# Shaping a minibinder against a recombinase domain

A helix-borne glutamate on the target, which the starting binder met with both an arginine and an asparagine, marked the centre of this site. Other acidic residues lay along the same stretch, and a partly hydrophobic loop ran beside it. The target was a recombinase domain-containing protein from unclassified Spirochaetota, possibly just one domain of it, and the binder had 92 residues.

Target sequence: MFFGYNYGKLEKNEEEQEIIRVIKQLKSSGFSIRGIAGELNKRLIPTKNNGIWHANMVRKILARVSTNKMI

Starting binder: PSEEEERIIKTLDYAIEKLEEYIKTGDLLRATFNGIINALEKYVEELKSRSPRVARIGGSAAEVRYRFENNGMSIELARELLSLVKALRSLV

Modelled complex:
Amino acid sequence: MFFGYNYGKLEKNEEEQEIIRVIKQLKSSGFSIRGIAGELNKRLIPTKNNGIWHANMVRKILARVSTNKMI
Amino acid sequence: PSEEEERIIKTLDYAIEKLEEYIKTGDLLRATFNGIINALEKYVEELKSRSPRVARIGGSAAEVRYRFENNGMSIELARELLSLVKALRSLV
Repeated sequence: MFFGYNYGKLEKNEEEQEIIRVIKQLKSSGFSIRGIAGELNKRLIPTKNNGIWHANMVRKILARVSTNKMI
Repeated sequence: PSEEEERIIKTLDYAIEKLEEYIKTGDLLRATFNGIINALEKYVEELKSRSPRVARIGGSAAEVRYRFENNGMSIELARELLSLVKALRSLV
């Protein structure tokens, strides 16, 4: 529970994993890559740069997940 | 209202709905909570020159951001965030 342990890297990784889970769930529900980006934006889920999700970002994440390197 | 103002209103109304739902049920993604703070910070910055009330919301939003980064989401923090989002909404 030290401030530094919960600050920065660890919390960012948890949020990123949450976002990856949402992307995977939407994909399995039948959303297109464009549809996933739209849904993330609709839910106000931010990119790393506090920007808008685009289809190419979603595509890159799904490609990494399907190569099994991230799991 | 302009197209830009409509988007601000739509985003703030969504944030209110989700924060109220979270307070009632506990159900909200951490990423969406973070996104609501981002939206509040962004719109306060865009609108602060119009009113000292908007600028005051910015100061309180910074405290909500600090507490979020240190302690994460909570119902108590969500109530404070909701109050700020509603205050900004009333000024748009």

All structures and outcomes here are a model's predictions and have not been verified by measurement.

That glutamate was E15. Initially, binder R30 formed salt bridges with target E11 and E15, while the backbone of R30 and A31 hydrogen-bonded to target E18. Binder helix 2 continued along the target's R43–N50 stretch, with helix 1 resting on R43 and L44. Each design was made from, and compared with, the best one so far, called the working design.

## Helix 1 and the entrance to helix 2

The T11L substitution reduced predicted affinity for the target. Binder T11, on helix 1, lay against target L44, and leucine did the same. Pairing two leucines is chemically reasonable, but it brought no new partner, and the contacts did not explain the decline.

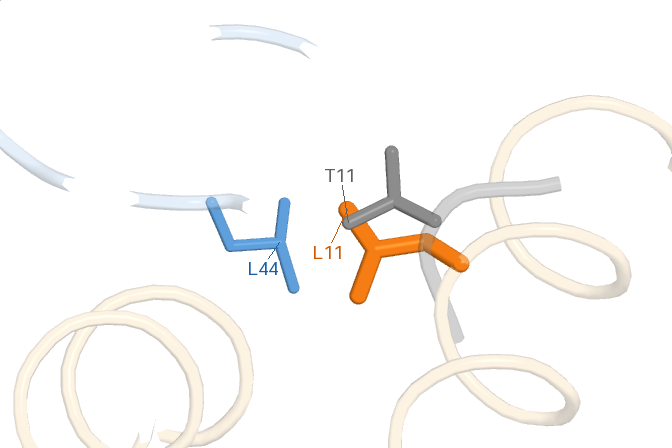
T11L beside target L44, with the old side chain gray, the new one orange and target residues blue. Dashes in these pictures mark polar contacts in a single prediction; the discussion ignores those that don't recur across predictions.

Introducing L29K/R30E gave a large decline in predicted binding, and the model could no longer place the binder reliably. Binder L29, in the loop before helix 2, had rested on target E18 and V22. Lysine put a charge on that contact, while glutamate at 30 would face the acidic E11 and E15 that arginine had paired with. Either change could have hurt.

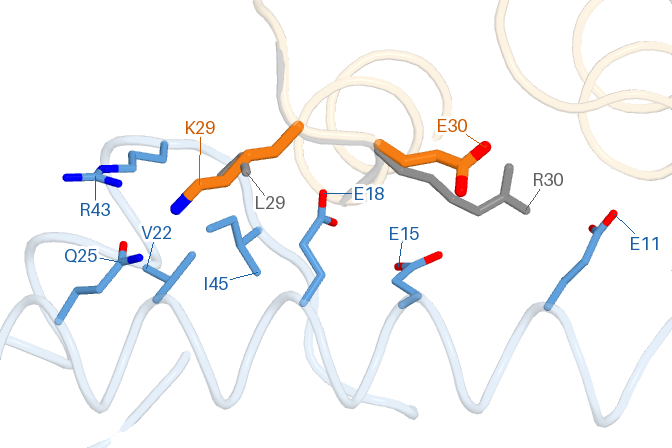
L29K/R30E laid onto the earlier design's pose, with target E11, E15, E18 and V22.

For L29F/E69V, computed binding was far weaker than that of the working design, again without a dependable binding mode. Phenylalanine kept position 29 hydrophobic, but its rigid ring may have fitted poorly against target E18 and V22. Binder E69, on helix 3, had only grazed target E11, though its replacement could also have contributed.

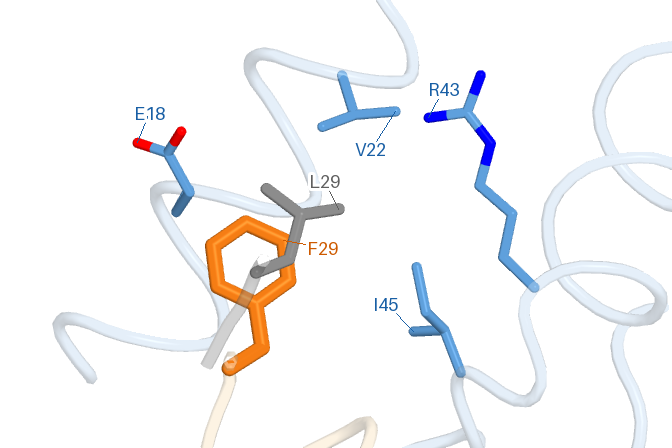
L29F with target E18, V22, R43 and I45.

The L29Q/R30L variant's predicted affinity was much lower, and its placement was uncertain. Glutamine made position 29 polar, and leucine at 30 could not form salt bridges with target E11 and E15. Removing the positive charge probably mattered even without reversing it, but position 29 had changed too.

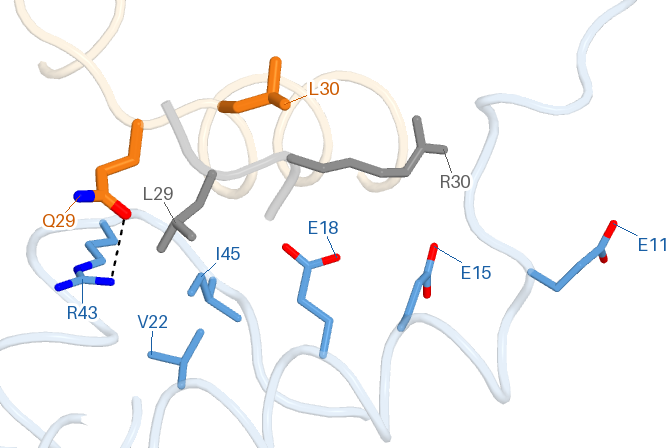
L29Q/R30L with target E11, E15, E18 and V22.

With L29S/N38I, the binder was predicted to hold the target more loosely. Serine only brushed target E18, the backbone hydrogen bonds from binder R30 and A31 to E18 disappeared, and A31 left target I19. On helix 2, isoleucine at 38 lay against target P46 and N50 but gave up asparagine's hydrogen bond to N50. New hydrogen bonds, from binder Y14 to the target R43 backbone and from binder N34 to N50, apparently did not compensate.

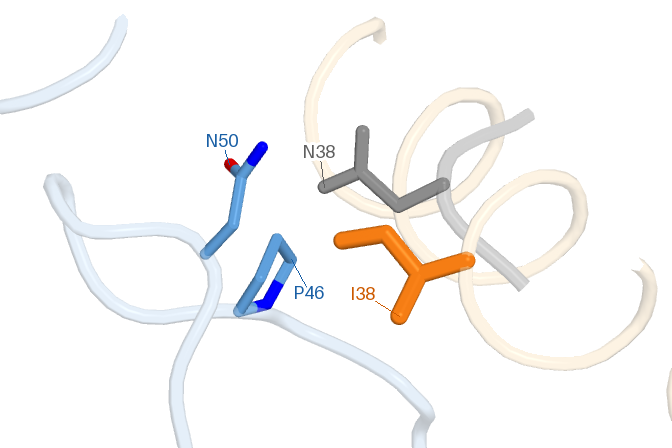
N38I with target P46 and N50.

## Along helix 2 and its flanks

The K42R substitution was essentially neutral for predicted affinity. Neither lysine nor arginine at this helix 2 position made lasting contact with the target, so a swap that preserved the charge had little to alter.

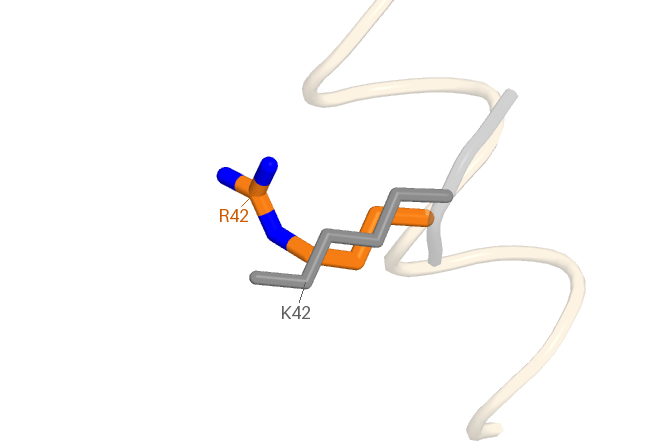
K42R, with no target residue close enough to be drawn.

Introducing L29K alone produced a steep fall in modelled binding and left no trustworthy complex. This substitution could therefore do serious damage with R30 intact. Lysine might seem a natural partner for target E18, but leucine's branched, nonpolar contact with E18 and V22 was apparently worth more than a possible charge pair.

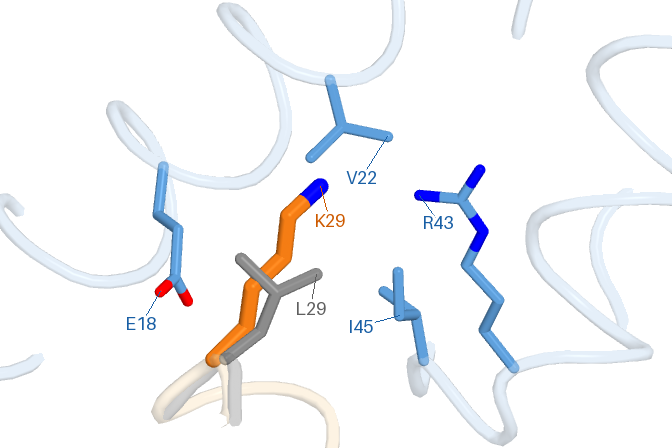
L29K laid onto the earlier design's pose, with target E18, V22, R43 and I45.

Computed binding of T11I was on par with the working design, which kept its threonine. Isoleucine maintained the contact with target L44. Threonine and isoleucine both branch at the beta carbon and leucine does not, so shape may have mattered more here than hydrophobicity.

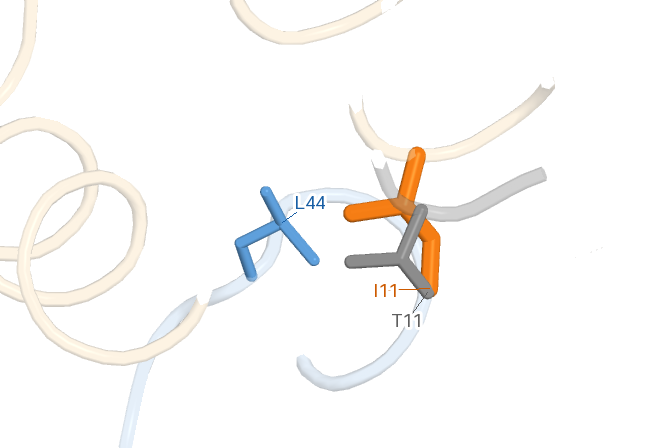
T11I beside target L44.

The predicted affinity of L29S alone was far lower, with no settled position on the target. Serine was probably too small and polar to replace leucine against target E18 and V22. The same substitution had cost less alongside N38I, a difference the contacts did not clearly explain.

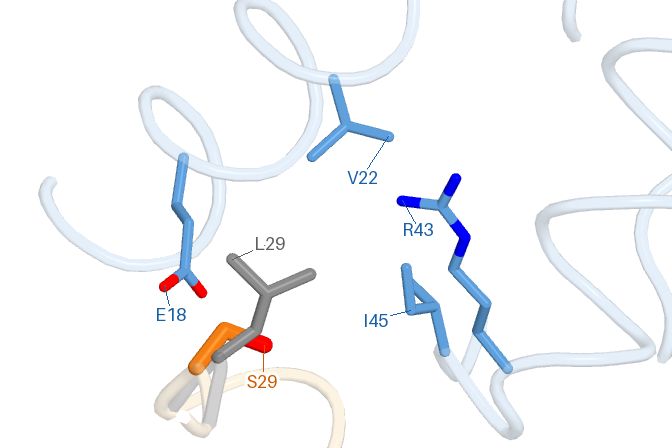
L29S laid onto the earlier design's pose, with target E18, V22, R43 and I45.

N38D was predicted to bind more loosely. Binder N38 had both touched and hydrogen-bonded to target N50, whereas aspartate merely skimmed P46 and N50. The two side chains are nearly the same size, which suggested that the neutral amide, able to donate a hydrogen bond, suited this spot better than a carboxylate.

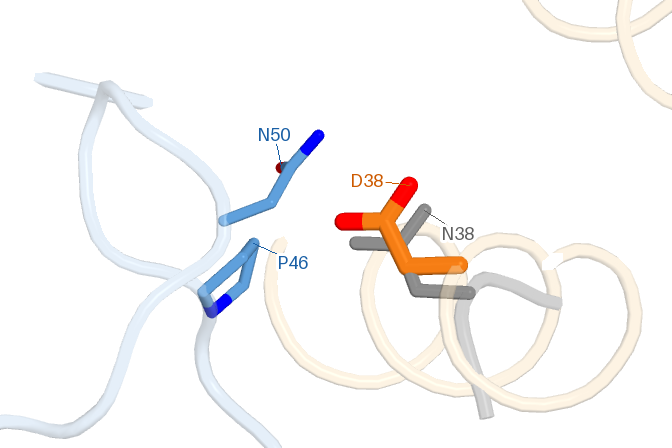
N38D with target P46 and N50.

## Between the acidic helix and the target loop

The N34R substitution enhanced predicted affinity, and this variant became the working design. Binder N34, on helix 2, had touched and hydrogen-bonded to target E15. Arginine turned that into a salt bridge and also reached the loop, lying against P46 and hydrogen-bonding to N50 and the backbone of T47. Its length and charged tip seemed well suited to bridging both parts of the site.

Binder R30 also settled against E15. The gain came despite binder A31 losing contact with target I45, and binder T32 losing its hydrogen bond to the target R43 backbone.

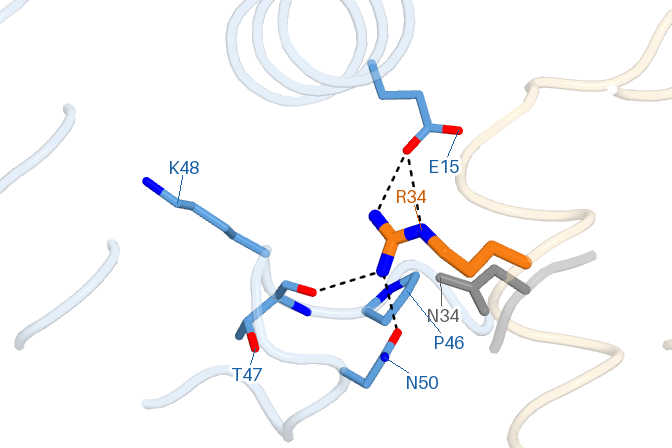
N34R with target E15, P46, T47, K48 and N50.

Introducing A31L into that background caused a large decline in predicted binding. Binder A31 had touched target I19, and leucine extended this to E15, E18, I45 and P46. However, binder R30 lost its close packing with E15, and R34 lost both P46 and the T47 backbone hydrogen bond. Leucine likely crowded the space and disturbed its neighbours, so a broader contact did not mean a better fit.

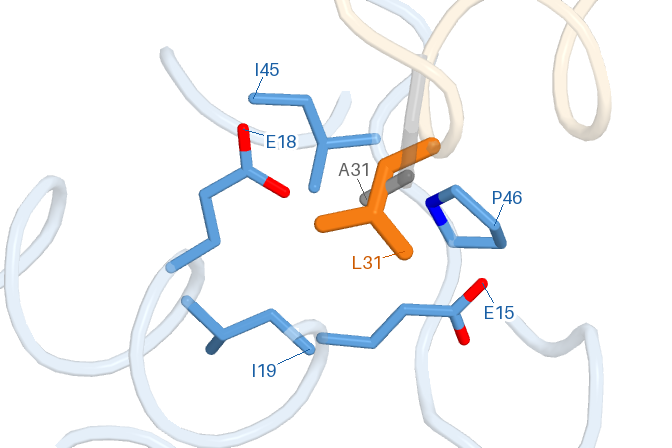
A31L among target E15, E18, I19, I45 and P46.

For R65T, modelled binding was weaker than that of the working design. Binder R65, on helix 3, had only glancing contact with target N50, and threonine had no persistent partner. The A31–I45 contact and the T32–R43 hydrogen bond returned, and binder R34 lay closer against E15, but R34 lost its hydrogen bonds to T47 and N50. R65 may have helped indirectly by keeping R34 directed toward the loop.

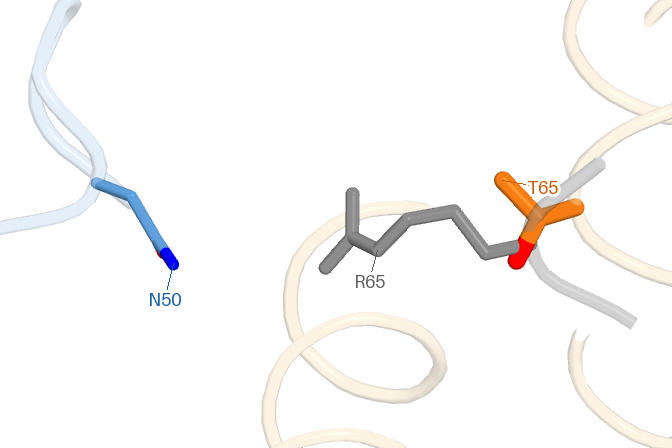
R65T near target N50.

The A31L/Y66E variant's predicted affinity was much lower. Leucine contacted target E15, I19 and I45, while position 66 on helix 3 stayed off the target with either side chain. Binder R34 again lost P46 and the T47 backbone bond, and binder N38 lost its packing against N50. Since A31L alone had been very costly, it could account for the result, leaving the effect of Y66E unknown.

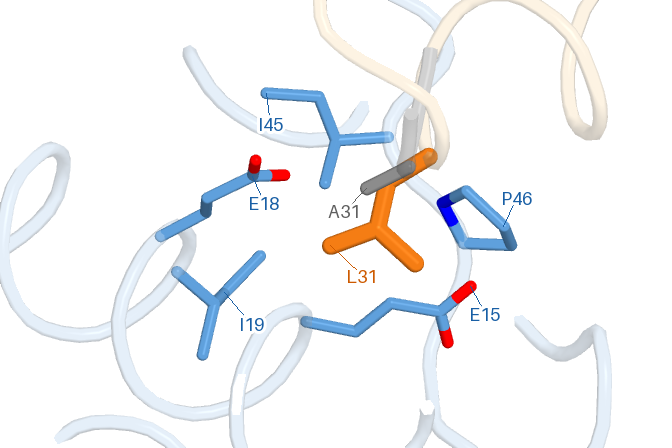
A31L with target E15, E18, I19, I45 and P46.

With N38R, the binder was expected to grip the target less tightly. Arginine still lay against target N50, but its hydrogen bond went to that residue's backbone. Asparagine had now outperformed both an acidic and a basic replacement, suggesting that a compact, neutral amide gave the better geometry.

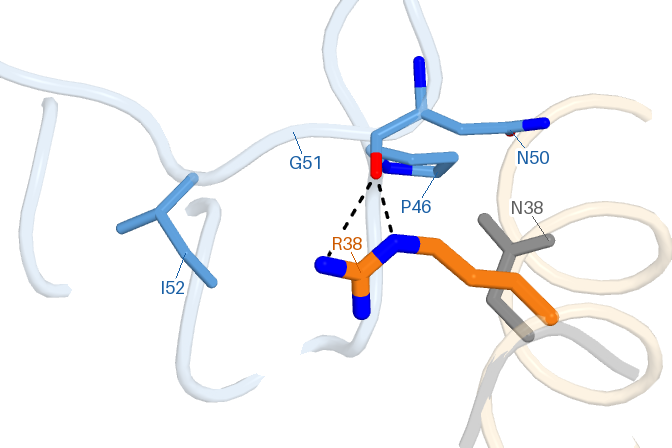
N38R with target P46, N50, G51 and I52.

## The hydrophobic patch and its rim

The A31V/T32L substitutions enhanced predicted affinity and were carried forward with N34R. Valine expanded alanine's contact with target I19 to include E15, I45 and P46, with a backbone hydrogen bond to E18. Unlike leucine at 31, it left the R34 contacts intact, plausibly because it is shorter. At 32, threonine had only brushed target R43, L44 and I45, whereas leucine sat firmly against L44. Both changes suited a nonpolar surface, but neither was tested alone, so the credit belonged to the pair.

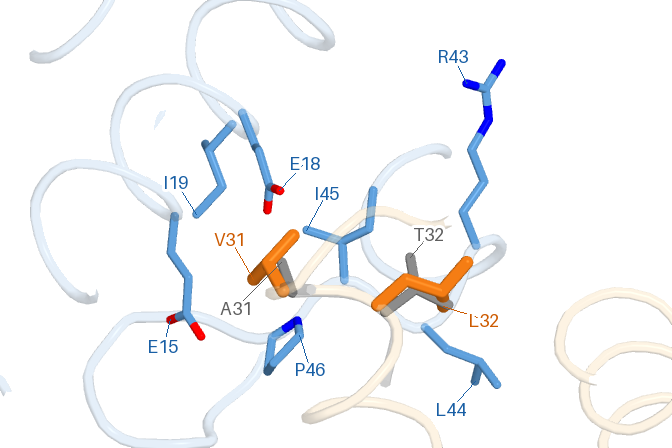
A31V/T32L with target E15, E18, I19, R43, L44, I45 and P46.

Introducing V31K/L32V brought a large drop in predicted binding, and the model found no convincing way to dock the binder. Lysine would push a long, charged side chain toward target I19, I45 and P46, where even leucine had seemed too large. Valine at 32 might also have fallen short of target L44. Their separate costs could not be determined.

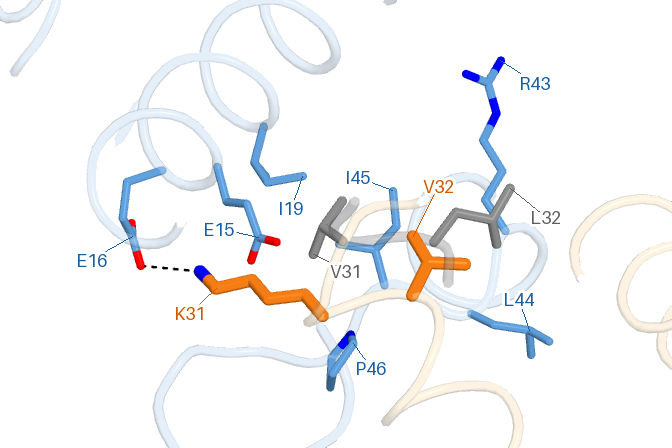
V31K/L32V with target E15, I19, L44, I45 and P46.

Computed binding of Y14W/L29V was far weaker than that of the working design, with the binder's position left in doubt. Binder Y14, on helix 1, had lain across target R43 and L44 and hydrogen-bonded to the R43 backbone. Tryptophan is bulkier and lacks tyrosine's hydroxyl, while valine shortened the side chain that had rested on target E18. Given the earlier results at 29, the decline could not be pinned on tryptophan.

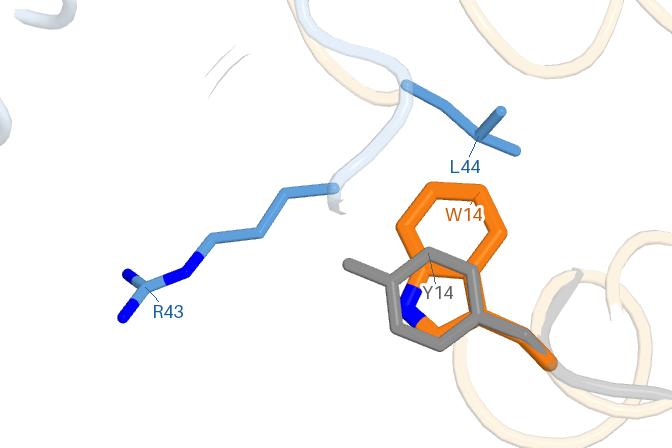
Y14W laid onto the earlier design's pose, with target R43 and L44.

## The assembled interface

The best design overall carried A31V/T32L/N34R. It was predicted to bind far better than the starting binder, and its interface was modelled with confidence.

Final binder: PSEEEERIIKTLDYAIEKLEEYIKTGDLLRVLFRGIINALEKYVEELKSRSPRVARIGGSAAEVRYRFENNGMSIELARELLSLVKALRSLV

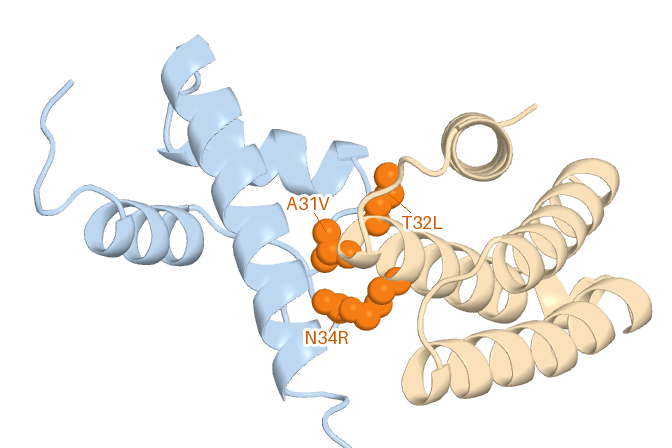
The final complex, with the target pale blue, the binder pale orange and side chains that differ from the start as orange spheres.

Against the acidic helix, the predictions favored arginines at binder positions 30 and 34. R30 paired with target E11 and E15, though it was never varied alone, and R34 linked E15 to P46, T47 and N50. They also favored leucine at 29 against target E18, since every design that replaced it fared worse.

For the hydrophobic patch, they favored nonpolar side chains of the right size: valine at binder 31 among target I19, I45 and P46, together with leucine at 32 against L44. Binder Y14, A39 and T11 completed the cover of L44, with isoleucine also tolerated at 11. At target N50, the preference was for asparagine at binder 38, with R65 retained nearby.

The predictions argued against lysine or serine at 29, leucine at 11 or 31, and a charge at 38. Designs that lost the positive charge at 30 or put lysine at 31 also did badly, although each carried another substitution. Overall, they favored filling the hydrophobic patch snugly while leaving R34 its reach into the target loop.